The target is serine O-acetyltransferase from Alteromonadales, and the binder is a nanobody. Residues are numbered sequentially along each chain.

Target sequence: MKKESSVIRLYRLANYFYRKDYKGIARVLTRVLRLLFSAEIPASCYLGCGVELKHGGLGIVLHDNLQVGENTVIYQNVTIGGREQHGTPKIGKGVYIGAGACILGNVIVGDGARIGASSVVLKDVVEGTTVVGNPARQVEK

Starting nanobody: QVQLQESGGGLVQAGGSLRLSCAVSGITFSRLIMYWYRQAPGKQRELVAIITKNGKPGYADSAKGRFTISRDNTKNTVYLQMDNLKPEDTAVYYCNAYRRSSSYWGQGTQVTVSS

The two are predicted to dock like this:
Amino acid sequence: MKKESSVIRLYRLANYFYRKDYKGIARVLTRVLRLLFSAEIPASCYLGCGVELKHGGLGIVLHDNLQVGENTVIYQNVTIGGREQHGTPKIGKGVYIGAGACILGNVIVGDGARIGASSVVLKDVVEGTTVVGNPARQVEK
Amino acid sequence: QVQLQESGGGLVQAGGSLRLSCAVSGITFSRLIMYWYRQAPGKQRELVAIITKNGKPGYADSAKGRFTISRDNTKNTVYLQMDNLKPEDTAVYYCNAYRRSSSYWGQGTQVTVSS
């Protein structure tokens, strides 16, 4: 396994205590993470092996219980949050999420998808495809 | 108790402008994702605009290029500037706040665009 960044290692520690039902400790570690990295990464998230948060996770805001598949790369200032349906996005494996992108609501982002910088994703993204824009649209080959 | 209060609706001629406001109380405004929706008579409620806690706006196709969403965290208020209004924009406009899987709605403000 490649050496994980400091932000990911701190998240993994917070997640460990969260899963062991030491929620007070997990909350403290998550607060430390926010102070050190300026990132909101809930201990309840499921970030797969090899997930990268670029630029130390700067400005990244993730939803509670977010599932992110292995080897997905998330650039700075990305927001992954909920919309009126009380659902969270599900992010597949090997996904690329460009800087400043927003993924909002009960959205499935398929494996290998690429989300362009500053894009606003409000609908499912087919695996292996690239979407850009506000609102995001699939780019033709 | 969380309260969202829309204002700024009214009657305007086509091509005109309106600015809607939504004041939020009873919850930490800076942590909210804010939305504007609208519902015309006999139609389903539709998304108009989104603004994240960091101020990143997003728009539905019907609004892009004509409407501008903004927020002022010091006044706990989100705004919708609507320009070049068309009769098709006639609807009740609703403010919506989202936090931690909870969704809060305002009462709505009527916007009527005449020919």

Every effect on binding described here comes from a computed score of a modelled interface, not from an experiment.

## Y98N

Tyr98 sits in CDR3 of the nanobody. In the baseline it hydrogen-bonded to the target's His63 and packed against His63, Gly82 and Arg83. This swap put a smaller, polar asparagine there.

Shown here is the binder carrying Y98N, which was predicted to underperform the baseline. The baseline therefore stayed as it was. The model settled on no reliable pose, so no new contacts can be read. Losing the broad aromatic ring is a plausible reason.

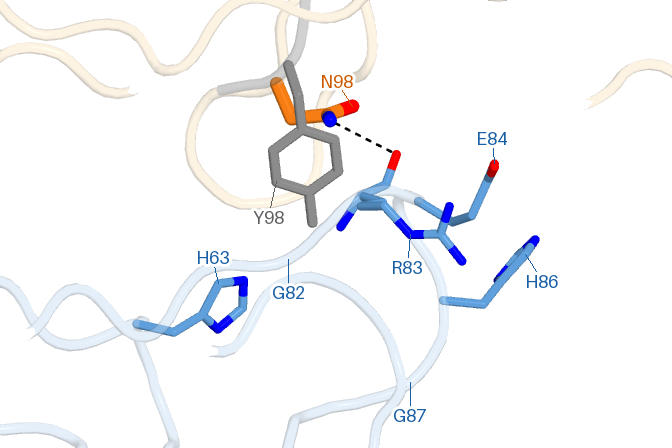
Close-up of Y98N near target residues His63, Gly82 and Arg83, with the old side chain in gray, the new one in orange and the target's residues in blue. In every panel, a dashed line is a polar contact in that particular model; the text counts only contacts that most of the models share.

## Y98F

The same CDR3 tyrosine was replaced by phenylalanine, which keeps the ring but drops the hydroxyl. At stake was the hydrogen bond to the target's His63, along with the packing on His63, Gly82 and Arg83.

In the log, Y98F against the baseline reads: predicted worse. Tyrosine was kept. Again the modelled pose was too uncertain to interpret, but phenylalanine cannot make the side-chain hydrogen bond, which may account for the drop.

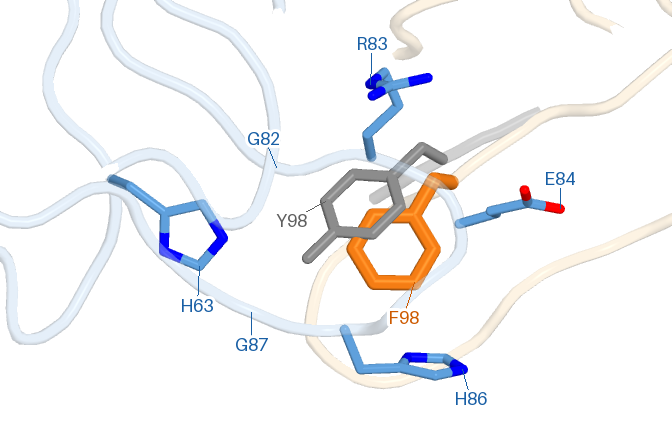
Close-up of Y98F laid onto the earlier design's pose, near target residues His63, Gly82 and Arg83.

## Y59I

Tyr59, in CDR2, used its backbone to hydrogen-bond to the target's Asn134. The swap exchanged its aromatic side chain for a branched aliphatic one.

Incorporating Y59I was predicted to reduce affinity, and it was not carried forward. No dependable pose emerged. Isoleucine has a backbone too, so the one listed contact does not explain the result.

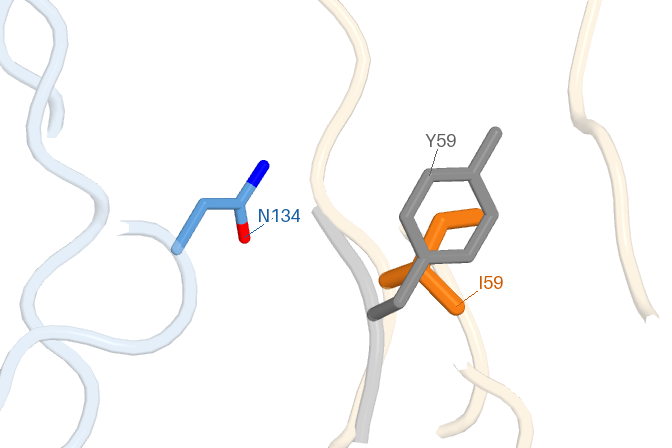
Close-up of Y59I beside the target's Asn134.

## Y35I

Tyr35 is in CDR1. Its side chain hydrogen-bonded to the backbone of the target's Gly82 and packed on Arg83. Isoleucine offers a greasy surface but no hydrogen-bonding group.

The way I see it, Y35I was a predicted loss for binding, so the baseline kept its tyrosine. The model gave no trustworthy view of the new side chain. The missing hydrogen bond to Gly82 is a likely contributor.

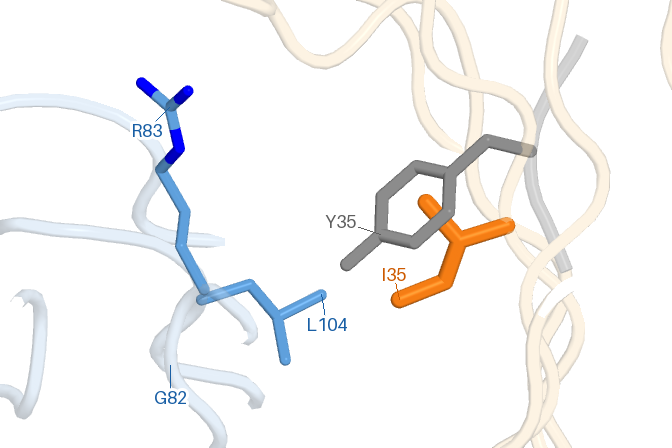
Close-up of Y35I near target residues Gly82, Arg83 and Leu104.

## I50F, S101Q and S103K

Three swaps were made together. Ile50, in CDR2, packed on the target's Leu104. In CDR3, Ser101 had only a slight contact with His63, and Ser103 only a slight one with Glu84. The new residues were a larger aromatic, a longer polar side chain and a positive charge near that glutamate.

The variant carrying I50F, S101Q and S103K behaved as a compromised binder in the predictions, and none of the three was kept. The pose was unreliable, so the contacts cannot show which swap did the harm. An opposite charge near Glu84 was evidently not enough to rescue the set.

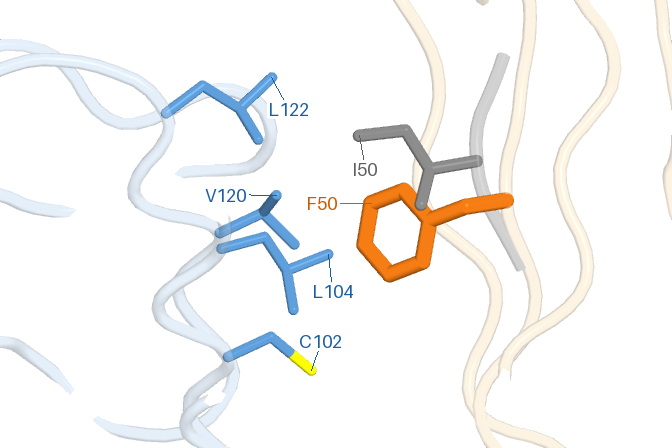
Close-up of I50F near target residues Cys102, Leu104, Val120 and Leu122.

## R31K, Y35W and P57N

This variant changed two CDR1 residues and one in CDR2. Arg31 sat close to the target's Arg34, a pairing of like charges. Tyr35 hydrogen-bonded to the backbone of Gly82 and packed on Arg83, while Pro57 made a backbone hydrogen bond to Asn134.

Shown here is the binder carrying R31K, Y35W and P57N, which was predicted to bind less well than the baseline. All three were dropped. No firm pose was available to divide the blame. Lysine keeps the positive charge facing Arg34, so R31K offered no obvious relief.

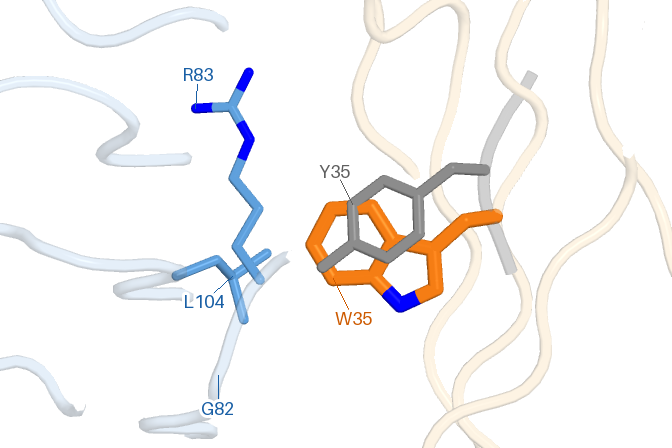
Close-up of Y35W near target residues Gly82, Arg83 and Leu104.

## K53H

Lys53, in CDR2, formed a salt bridge with the target's Glu40. Histidine is shorter, aromatic and less strongly basic.

In the log, K53H against the baseline reads: predicted far better. It was carried forward as the new baseline. His53 packed on the target's Val61, while the nanobody's own Arg99, in CDR3, took up the salt bridge with Glu40. The gain probably reflects added packing with the acidic residue still paired.

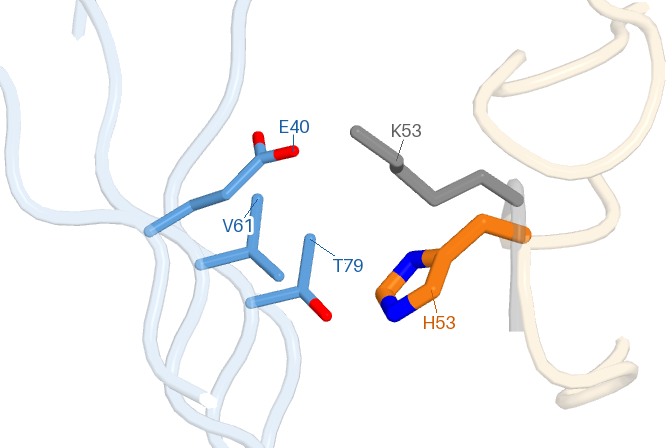
Close-up of K53H near target residues Glu40, Val61 and Thr79.

## G58Q

Gly58, in CDR2, lay near the target's Val120 and Asn134 with only slight contact. Glutamine added a long polar side chain where there had been none.

Incorporating G58Q was predicted to reduce affinity by a large margin, so glycine stayed. The model offered no confident placement for Gln58. A likely reason is that this close-fitting spot has little room for a side chain.

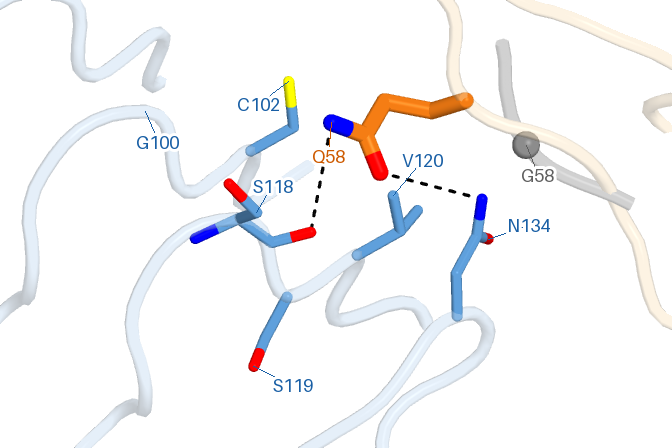
Close-up of G58Q near target residues Ser118, Val120 and Asn134.

## I50F, R99M and S103G

Ile50, in CDR2, packed on the target's Leu104. In CDR3, Arg99 held the salt bridge with Glu40, and Ser103 packed on Glu84. The three swaps brought in a larger aromatic, an uncharged side chain and no side chain at all.

The way I see it, I50F, R99M and S103G together were a large predicted loss for binding, and the baseline was unchanged. Phe50 still packed on Leu104 and also reached Val120, but Met99 and Gly103 held no steady contact with the target. Methionine cannot form a salt bridge with Glu40, a plausible factor, though the trio does not isolate it.

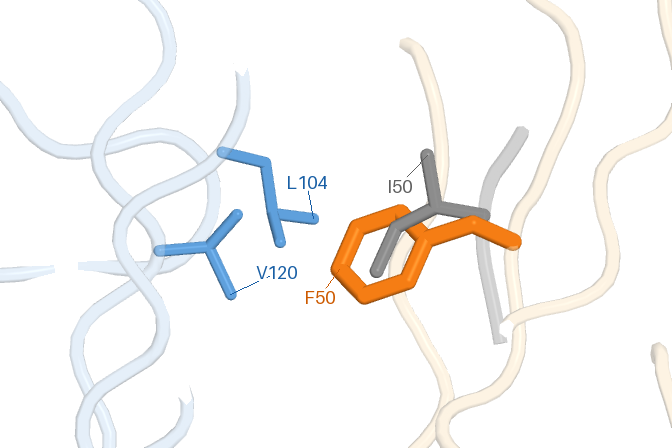
Close-up of I50F near target residues Leu104 and Val120.

## T52V

Thr52, in CDR2, had just a light contact with the target's Cys102. Valine is similar in size but swaps the hydroxyl for a methyl group.

Variant T52V behaved as an improved binder in the predictions, and the swap joined the baseline. Val52 packed on Cys102 and Leu104, and the nanobody's His53 gained packing on Thr79. A nonpolar side chain probably suits this nonpolar patch better.

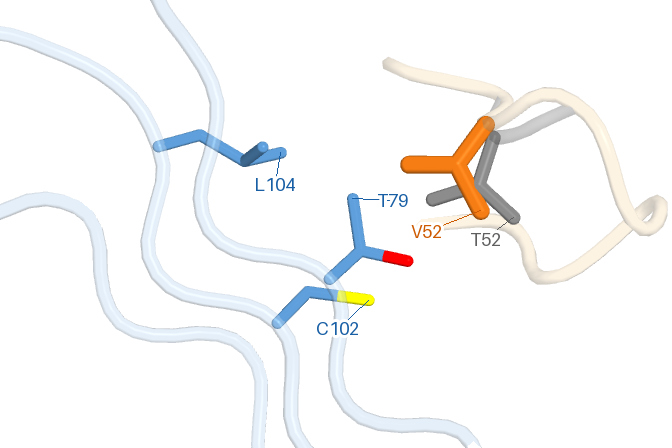
Close-up of T52V near target residues Thr79, Cys102 and Leu104.

## Y98S

Attention returned to Tyr98 in CDR3, still hydrogen-bonded to the target's His63 and packed on His63, Gly82 and Arg83. Serine keeps a hydroxyl but loses the ring.

Shown here is the binder carrying Y98S, which was predicted to fall short of the baseline. Tyrosine remained. Ser98 kept only a faint contact with Gly82. Elsewhere, the nanobody's Leu47 gained packing on Leu122, and its Ser101 a hydrogen bond to Asp64. These gains apparently did not make up for the lost surface at position 98.

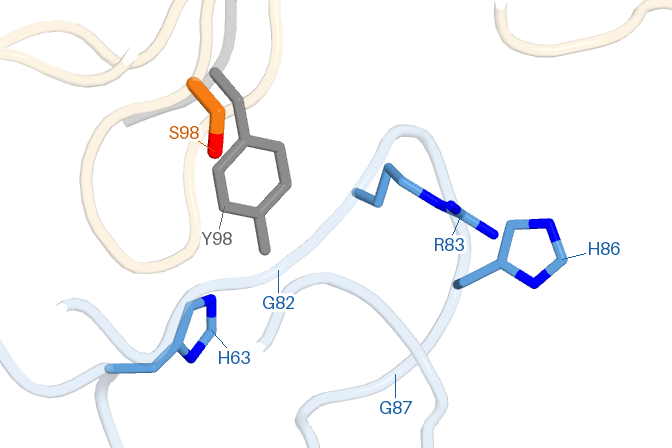
Close-up of Y98S near target residues His63, Gly82 and Arg83.

## R31Y, K56F and Y98V

One swap fell in each CDR. Arg31 (CDR1) faced the like-charged Arg34 of the target. Lys56 (CDR2) packed on Cys102 and Ser118, and its side chain hydrogen-bonded to the backbone of Ser118. Tyr98 (CDR3) had its familiar contacts with His63, Gly82 and Arg83.

In the log, R31Y, K56F and Y98V against the baseline read: predicted better. All three were carried forward. Tyr31 packed on Arg34, Phe56 on Cys102, Ser118 and Val120, and Val98 on Gly82. The nanobody's Arg100 traded a salt bridge with Asp64 for packing on Pro42, while Ser101 hydrogen-bonded to Asp64. Val52 lost its packing on Leu104. Less charge repulsion and more nonpolar contact fit the gain, but the swaps were not tested separately.

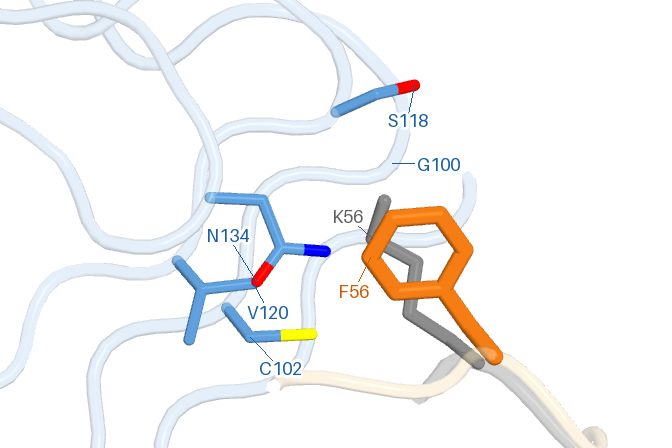
Close-up of K56F near target residues Cys102, Ser118 and Val120.

## V98A

Val98, now the CDR3 residue packed on the target's Gly82, was trimmed to alanine.

Incorporating V98A was predicted to reduce affinity, so valine stayed. Ala98 had only a weak contact with Gly82. Arg100 regained its salt bridge with Asp64, but the framework's Trp105 lost its packing on Glu84. The smaller side chain probably leaves too little contact surface.

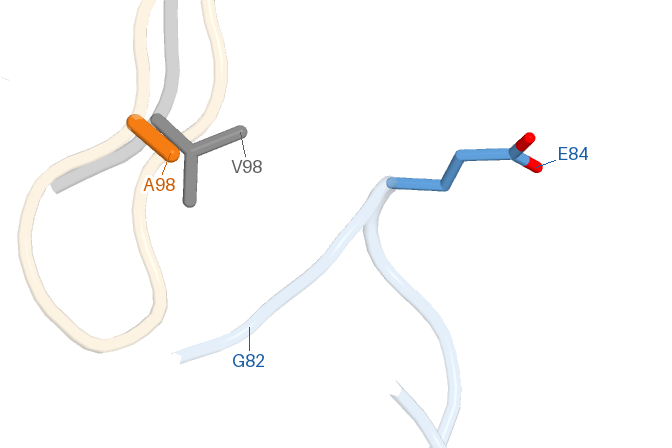
Close-up of V98A near target residues Gly82 and Glu84.

## R99K

Arg99, in CDR3, formed the salt bridge with the target's Glu40. Lysine carries the same positive charge on a different side chain.

The way I see it, R99K was a large predicted loss for binding, and arginine was retained. Lys99 found no steady contact with the target. His53 lost its packing on Thr79 and Val98 its packing on Gly82, despite new contacts from Leu47 to Leu122 and from Arg100 to Asp64. Positive charge alone seems not to be enough here.

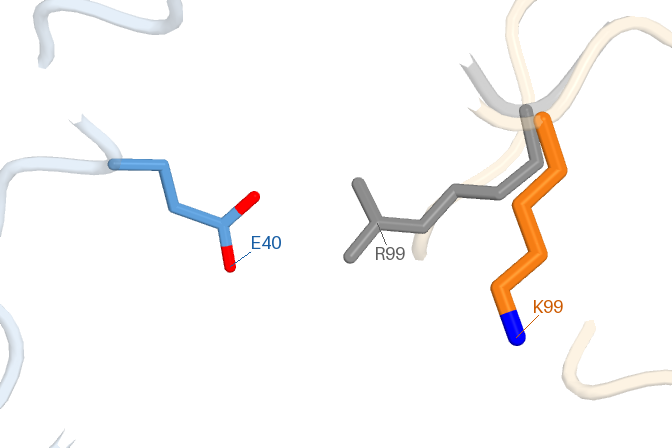
Close-up of R99K near the target's Glu40.

## Y31I, I33V and S103T

In CDR1, Tyr31 packed on the target's Arg34, and Ile33 lightly touched Thr79, Gly81, Gly82 and Leu104. In CDR3, the side chain of Ser103 hydrogen-bonded to the backbone of Glu84. All three were replaced at once.

The variant with Y31I, I33V and S103T behaved as a severely compromised binder in the predictions, and the baseline did not change. Ile31 and Val33 had no lasting target contact. Thr103 packed on Glu84 and Gln85 but lost the hydrogen bond. His53 and Trp105 also lost their packing on Thr79 and Glu84. The loss of the aromatic ring facing Arg34 may have contributed, but the trio leaves that open.

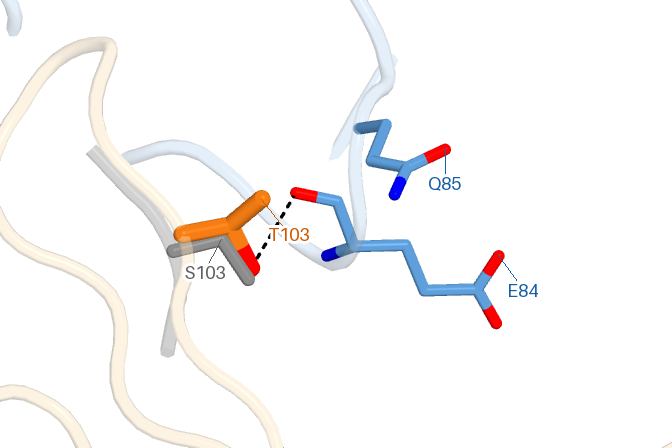
Close-up of S103T near target residues Glu84 and Gln85.

## G58L, V98N and S101H

Gly58, in CDR2, lightly touched the target's Val120 and Asn134. In CDR3, Val98 packed on Gly82 and Ser101 hydrogen-bonded to Asp64. The swaps put a bulky side chain at 58, a polar one at 98 and a larger ring at 101.

Shown here is the binder carrying G58L, V98N and S101H, which was predicted to do far worse than the baseline. None was adopted. With no reliable pose, the damage cannot be assigned, though added bulk at position 58 is a reasonable suspect.

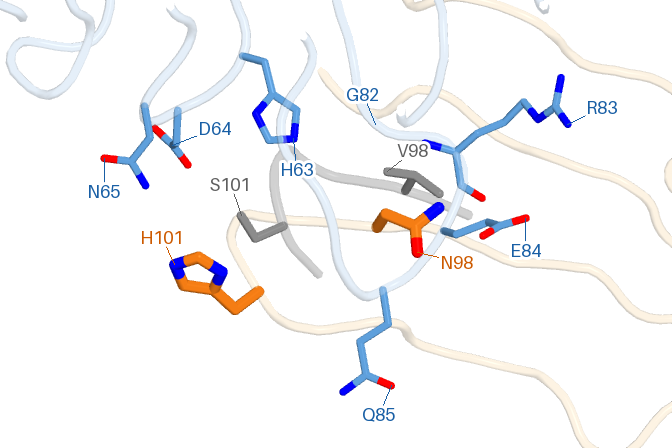
Close-up of V98N and S101H near target residues His63, Asp64 and Gly82.

## I33D

Ile33, in CDR1, made light contacts with the target's Thr79, Gly81, Gly82 and Leu104. Aspartate replaced this nonpolar side chain with a negative charge.

In the log, I33D against the baseline reads: predicted far worse. Isoleucine stayed. Asp33 kept only a faint contact with Thr79, and Val98 lost its packing on Gly82. Leu47 packed on Leu122 and Arg100 paired with Asp64, without offsetting the loss. A charge is probably a poor match for these largely uncharged surroundings.

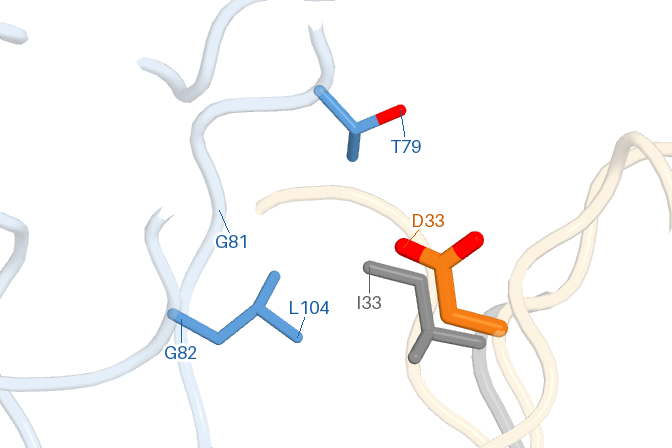
Close-up of I33D near target residues Thr79, Gly81, Gly82 and Leu104.

## The final design

The best design carried R31Y, T52V, K53H, K56F and Y98V, and was predicted to bind far better than the starting nanobody.

Final nanobody: QVQLQESGGGLVQAGGSLRLSCAVSGITFSYLIMYWYRQAPGKQRELVAIIVHNGFPGYADSAKGRFTISRDNTKNTVYLQMDNLKPEDTAVYYCNAVRRSSSYWGQGTQVTVSS

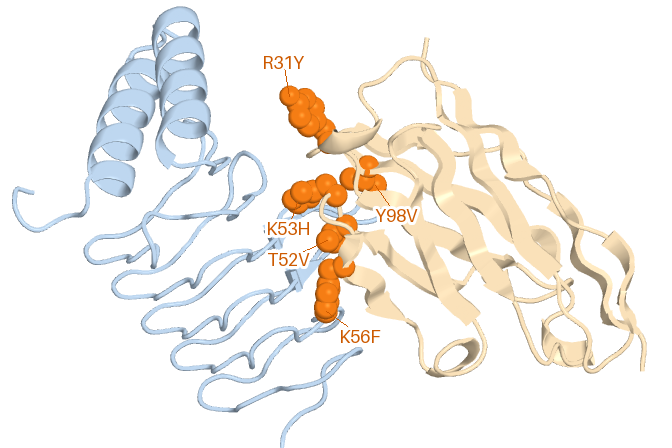
The whole final complex, with the target in pale blue, the binder in pale orange and the side chains that differ from the start shown as orange spheres.

## What this target wants from a binder

The predictions favor a nonpolar CDR2 face against the target's Cys102, Leu104 and Val120. Valine at 52 has the clearest support, since it was tested alone. Phenylalanine at 56 fits the pattern but arrived in a trio, as did tyrosine at 31, which packs on Arg34. Isoleucine is the safer choice at 50, because phenylalanine appeared there only in losing combinations.

The target's acidic Glu40 calls for arginine at 99, where lysine failed on its own. With that arginine in place, histidine at 53 can pack on Val61 and Thr79.

Position 33 should stay nonpolar, and 58 should stay glycine. Tyrosine is favored at 35, where its side chain hydrogen-bonds to the backbone of Gly82, and at 59, for reasons the contacts do not reveal. Serine at 101 and 103 offers small hydrogen-bonding groups to Asp64 and the backbone of Glu84, though replacements there were tried only in groups.

Position 98 depends on context. Tyrosine beat asparagine, phenylalanine and serine in the earlier baselines, yet valine worked alongside Tyr31 and Phe56, and alanine was then too small.

Above all, the predictions advise against bulk at 58, charge at 33 and the loss of arginine at 99.